User: The target is a phosphohistidine phosphatase from Gordonibacter sp. 28C: MPTKNSRTSKRAARKAATMAKVLVLVRHGKAQKRSADVPDELRALTEAGRKALAAHLPQALALLDVADGPDVAVLASPAVRTRQTADEVAKALGAGAPVDCESLFAQDAESFMQDVANASADIVVAVGHNPFAEELTERLCGARIGFSTGAMAAIELSEDTDDGTARLLWFVQGPRPRPSLKATALR

The starting design is a 94-residue minibinder: NDEDEEFLIKYVAINIIQLLEENDGDELLKKIKDLLKKYNISTFKEAMGFADKVGEMDAKDREELIKLFIEAFEKFKEDGDNAPILIAAIKKAQ

Where does it sit?

Advisor: Binder helix 1 lies along the target's L168–V172 strand and reaches the loop around R176. Helix 3 meets the helical patch of H56, Q59, A60 and L63. Every structure here, and every gain, loss or lack of change, is a computed estimate rather than a measurement. Each variant is compared with the parent sequence, the best design up to that point.

User: What does E22D/F44I/E78R do?

Advisor: Binder E22 hydrogen-bonds to the target's R176 backbone, F44 rests against H56, Q59, A60 and V172, and E78 pairs with R178. The variant is predicted to be tolerated, ranking about level, and the parent stays. The pose shifts: I44 meets L63, while D22 and R78 only graze the target. Repositioning may offset the lost contacts.

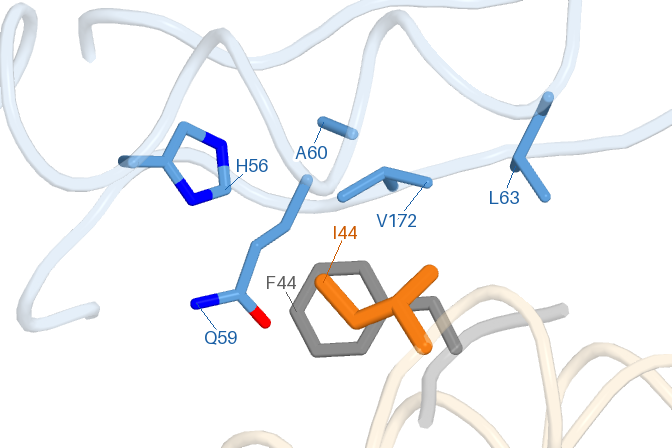
F44I near target H56, Q59, A60, L63 and V172, with the old side chain gray, the new one orange and target residues blue. These views use one predicted model apiece and draw its polar contacts as dashes; the discussion ignores those that don't recur across predictions.

User: And N15H/K75E?

Advisor: Binder N15 brushes target Q173, and K75 has no stable partner. Predicted affinity falls sharply, so neither is kept. The variant cannot be placed reliably, and the sparse original contacts do not explain why.

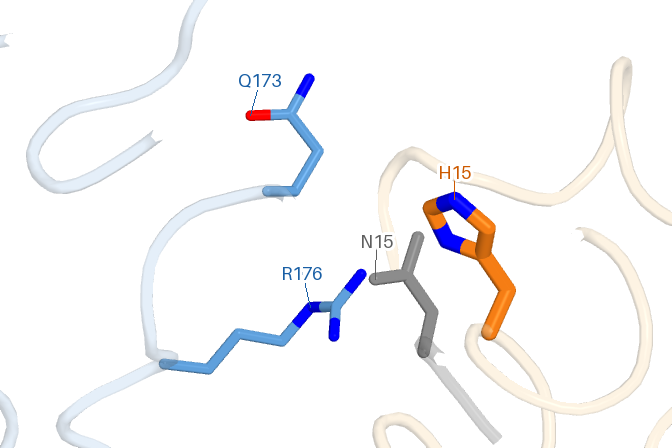
N15H overlaid on the parent's pose, near target Q173 and R176.

User: What about N23Y alone?

Advisor: N23, in a binder loop, makes no lasting target contact. The ranking is essentially unchanged, as is the parent. Y23 reaches target L181, E22 gains a salt bridge to R176, and binder N82 engages I145 and G146, yet these additions bring no clear predicted benefit.

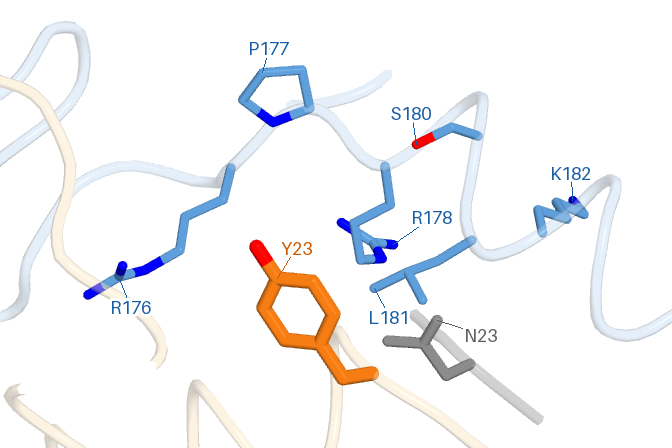
N23Y beside the target's R176–K182 stretch.

User: How does E22L/F44M fare?

Advisor: Binder E22 holds the target's R176 backbone, and F44 covers the helical patch and V172. The predicted effect is about neutral, and the parent stands. In a shifted pose, L22 leans on P175 and M44 on Q59, A60, L63 and V172. Flexible, nonpolar methionine plausibly covers much of the ring's surface.

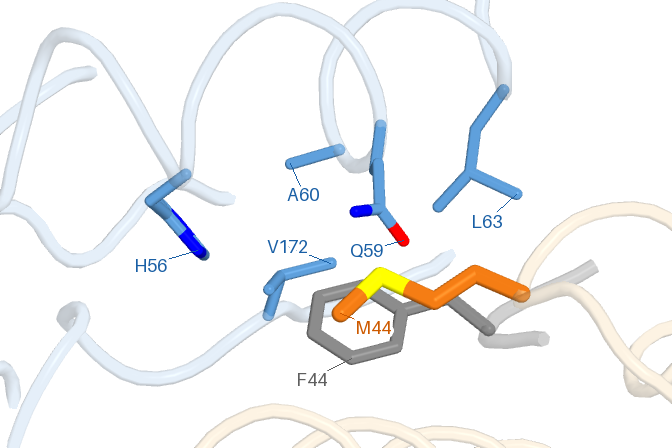
F44M among target H56, Q59, A60, L63 and V172.

User: What happens with E21Q/N23Y/K75E?

Advisor: Binder E21 hydrogen-bonds to target Q59, while N23 and K75 lack steady partners. This combination is predicted to strengthen binding and becomes the parent sequence. Q21 keeps the Q59 bond, Y23 hydrogen-bonds to R176 and lies against it and P179, and E75 stays unengaged. Binder N82 also bonds to the G146 backbone. Tyrosine may help secure the loop, but it was neutral alone, so no single replacement earns the credit.

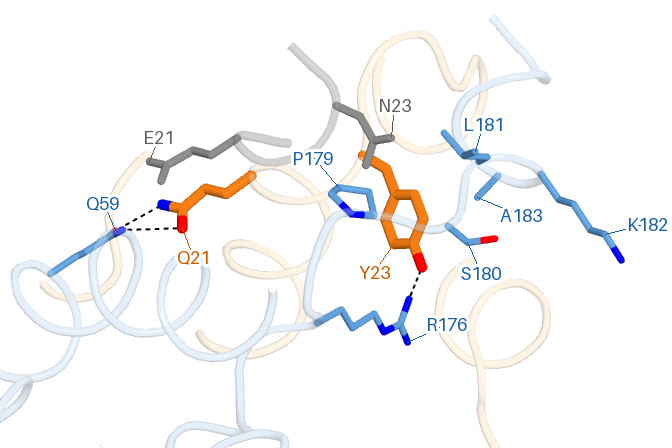
N23Y and E21Q with target Q59, R176 and P179–A183.

User: What about E3A/K45S?

Advisor: Binder E3 skims target R167, and K45 forms a salt bridge with D65. The variant scores below the parent and is dropped. A3 loses touch, and S45 only brushes A62 and L63. Losing the charge pair may matter, though E3A could contribute.

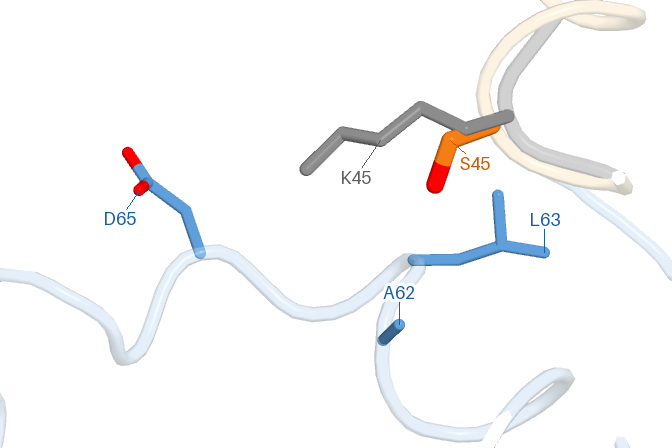
K45S near target A62, L63 and D65.

User: And F7D/E22Q?

Advisor: Binder F7 nestles among target I145 and L168–F171, while E22 grips the R176 backbone. The pair is predicted to be severely damaging and is discarded. No dependable complex emerges. Burying a charged aspartate on that nonpolar surface is a likely cost, although E22Q is not separated from it.

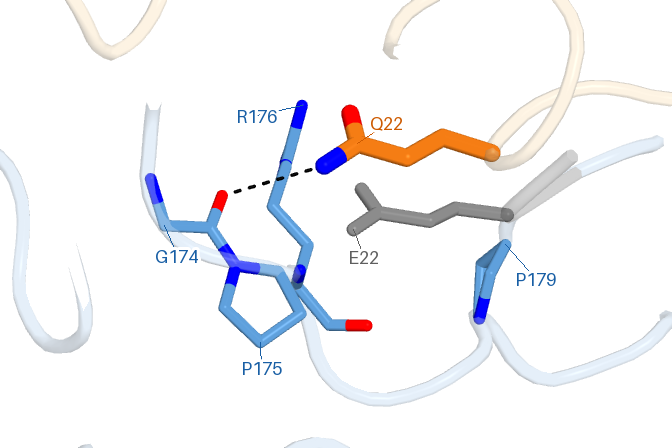
E22Q near target G174, P175, R176 and P179.

User: What does N15H do by itself?

Advisor: Binder N15 still only brushes target Q173. The variant ranks higher and becomes the parent. H15 settles against Q173, while Y23 leaves P179. The ring probably offers a broader contact surface. Since this design also carries E75, the earlier N15H/K75E result evidently depends on the surrounding sequence.

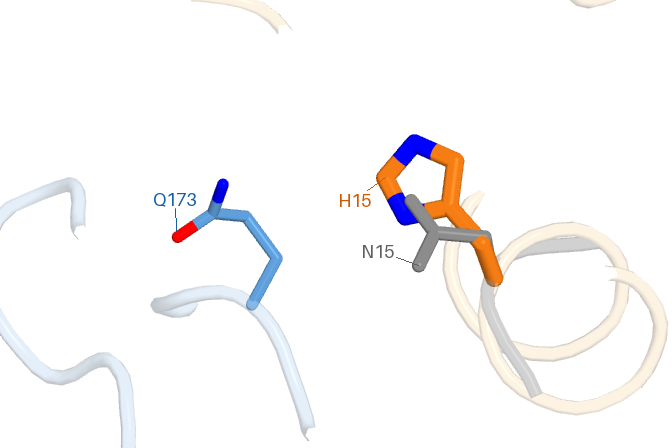
N15H beside target Q173.

User: How about N82D?

Advisor: N82, on binder helix 5, sits against target G146 and hydrogen-bonds to its backbone. Predicted affinity falls steeply, so asparagine stays. D82 merely skims I145, G146 and Q173. Asparagine can donate a hydrogen bond, whereas charged aspartate cannot and is costlier to bury, which may explain the loss.

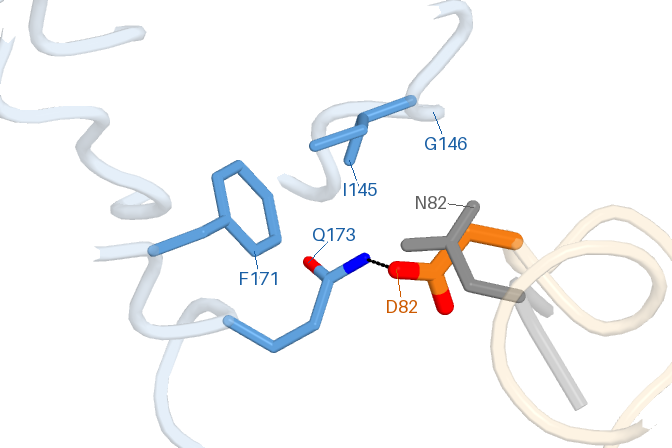
N82D near target I145, G146, F171 and Q173.

User: What comes of E3D/F7M/F76S?

Advisor: Binder F7 contacts target I145, L168, W170 and F171, while E3 grazes R167 and F76 grazes R176. The variant ranks lower and is not kept. M7 retains only L168, D3 disengages, and S76 remains marginal. Reduced coverage of the strand is a plausible cause, though all three change together.

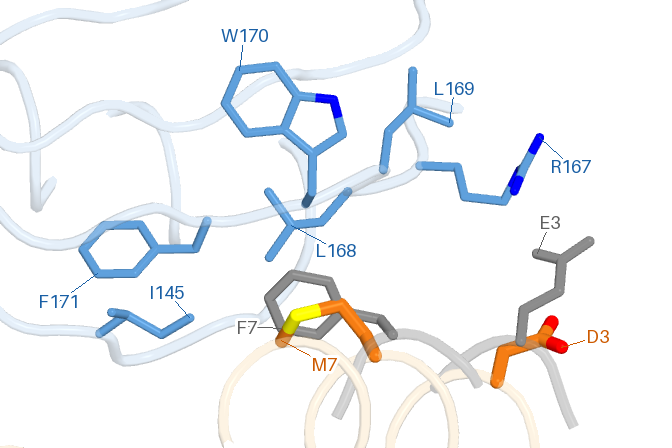
F7M and E3D near target I145 and R167–F171.

User: And D24N/M48W?

Advisor: Binder D24 lightly touches target K182, and M48 fits against L63 and W170. These replacements are predicted to weaken binding greatly, and the parent stays. N24 has no stable partner. W48 adds L169, but binder F7 loses I145 and I14 loses V172. The bulky ring may push helix 1 out of place, though the lost charge at 24 could also matter.

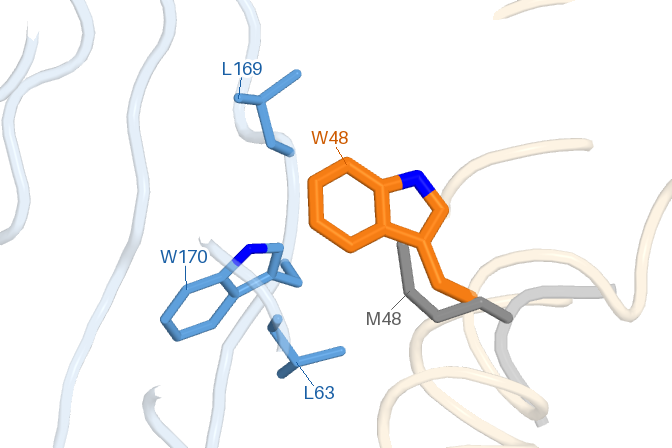
M48W among target L63, L169 and W170.

User: What about E3G/F44L?

Advisor: Binder E3 skims target R167, and F44 spans H56, Q59, A60, L63 and V172. This variant scores below the parent and is set aside. G3 makes no steady contact, and L44 keeps only Q59. Thinner packing may be responsible, or glycine may loosen the helix.

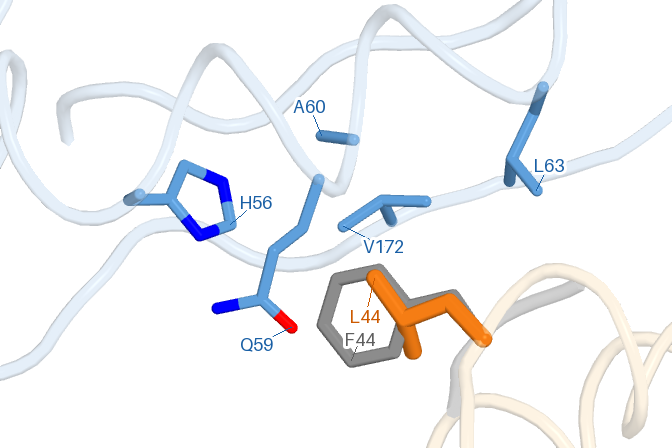
F44L among target H56, Q59, A60, L63 and V172.

User: How does V12A/E78D fare?

Advisor: Binder V12 has no steady partner, and E78 now forms a salt bridge with target R176. The pair is predicted to be advantageous and becomes the parent. A12 stays unengaged, while D78 rests against Q173. Binder K10 gains a hydrogen bond to the L169 backbone, and the K77 backbone gains one to R176. A subtle reseating may explain the gain, but neither replacement is isolated.

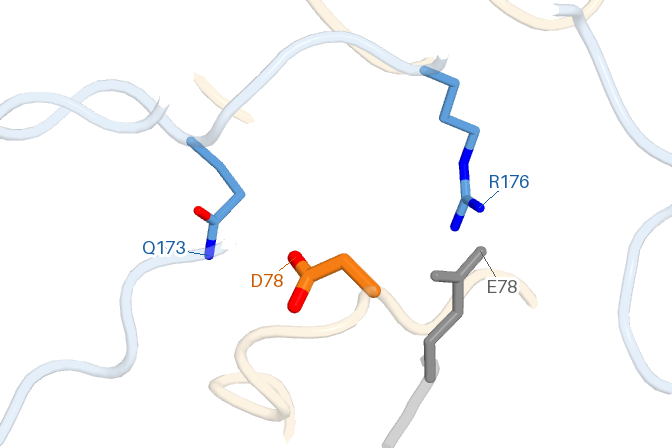
E78D near target Q173 and R176.

User: And E22V/F44T?

Advisor: Binder E22 holds target R176 through a backbone hydrogen bond and a salt bridge, and F44 covers H56, Q59, A60 and V172. The variant ranks far lower and is rejected. V22 touches P179, T44 bonds to the Q59 backbone, and binder Q18 and Y23 lose hydrogen bonds to the loop. Small, polar threonine probably replaces the ring poorly, while the loop is also held less well.

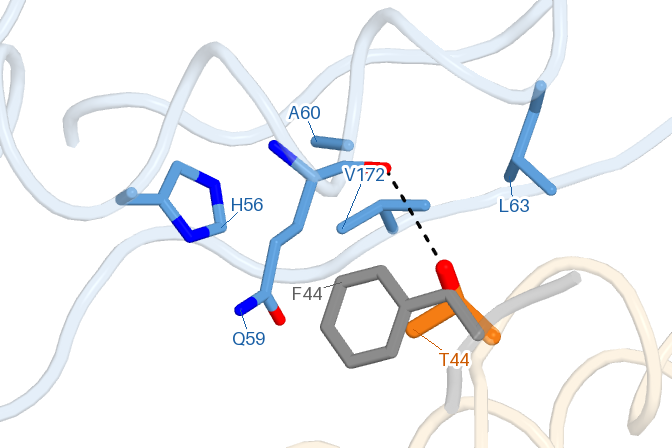
F44T among target H56, Q59, A60, L63 and V172.

User: What does K45H/M48H do?

Advisor: Binder K45 now just brushes target A62 and L63, while M48 lies against L63 and W170. Predicted affinity falls a long way, leaving the parent in place. H45 meets A62, H48 keeps only L63, and binder K10 and Y23 lose hydrogen bonds. Polar histidine may suit the surface by W170 poorly, though K45H could share the blame.

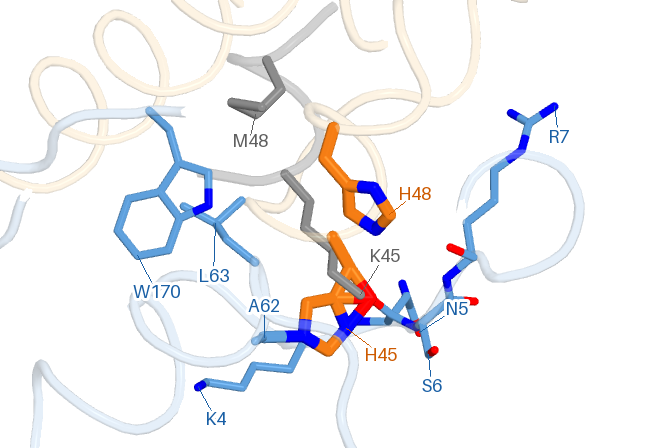
K45H and M48H with target K4–R7, A62, L63 and W170.

User: What about E22K/D26I?

Advisor: Binder E22 and D26 form salt bridges with target R176 and K182, respectively. The variant scores far below the parent and is dropped. It has no trustworthy placement. Removing both acids and putting lysine near arginine probably spoils the charge match.

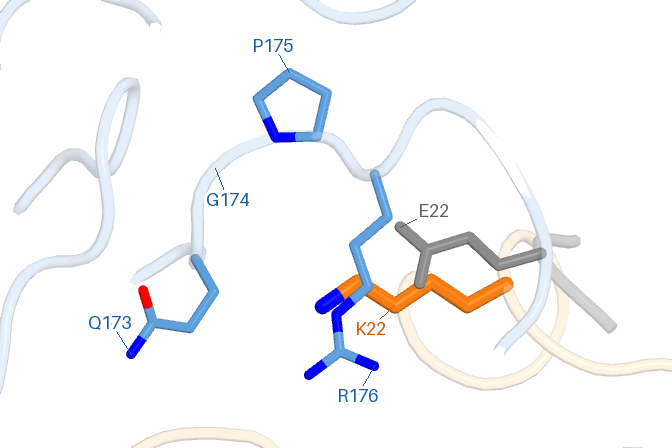
E22K near target Q173–R176.

User: Which design is best overall?

Advisor: The one carrying V12A/N15H/E21Q/N23Y/K75E/E78D, which ranks far above the start and has a confidently predicted interface: NDEDEEFLIKYAAIHIIQLLQEYDGDELLKKIKDLLKKYNISTFKEAMGFADKVGEMDAKDREELIKLFIEAFEEFKDDGDNAPILIAAIKKAQ

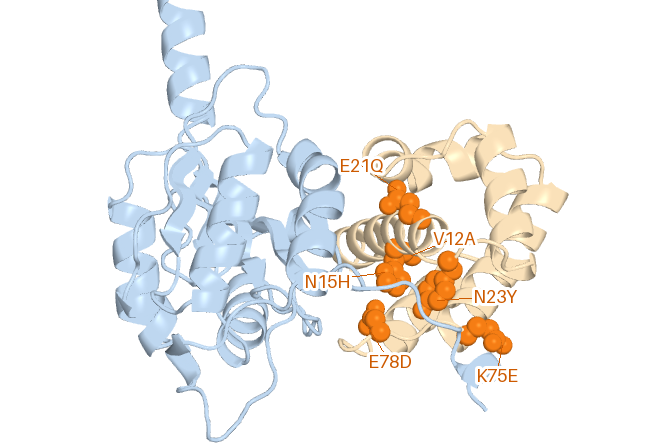
The final complex, with the target pale blue, the binder pale orange and side chains differing from the start as orange spheres.

User: What does this target want from a binder?

Advisor: The predictions favor a nonpolar core. Binder F7, Y11 and I14 cover the target's L168–V172 strand, M48 fits against L63 and W170, and F44 covers the helical patch. Position 44 seems to suit a large nonpolar side chain, although methionine and isoleucine are tolerated in shifted poses.

Around that core, they favor polar partners: binder K10 for the target's L169 backbone, H15 and D78 against Q173, Q18 for the Q173–G174 backbone, Q21 for Q59, and a hydrogen-bond donor at 82 for G146. The target's basic R176 and K182 are met by acidic E22 and D26, with Y23 alongside, though the acid at 22 is not always required.

The clearest single-replacement evidence supports histidine at 15 and asparagine over aspartate at 82. More tentatively, because they come in combinations, the predictions disfavor aspartate or methionine at 7, threonine or leucine at 44, tryptophan or histidine at 48, and removing both acids facing the basic loop.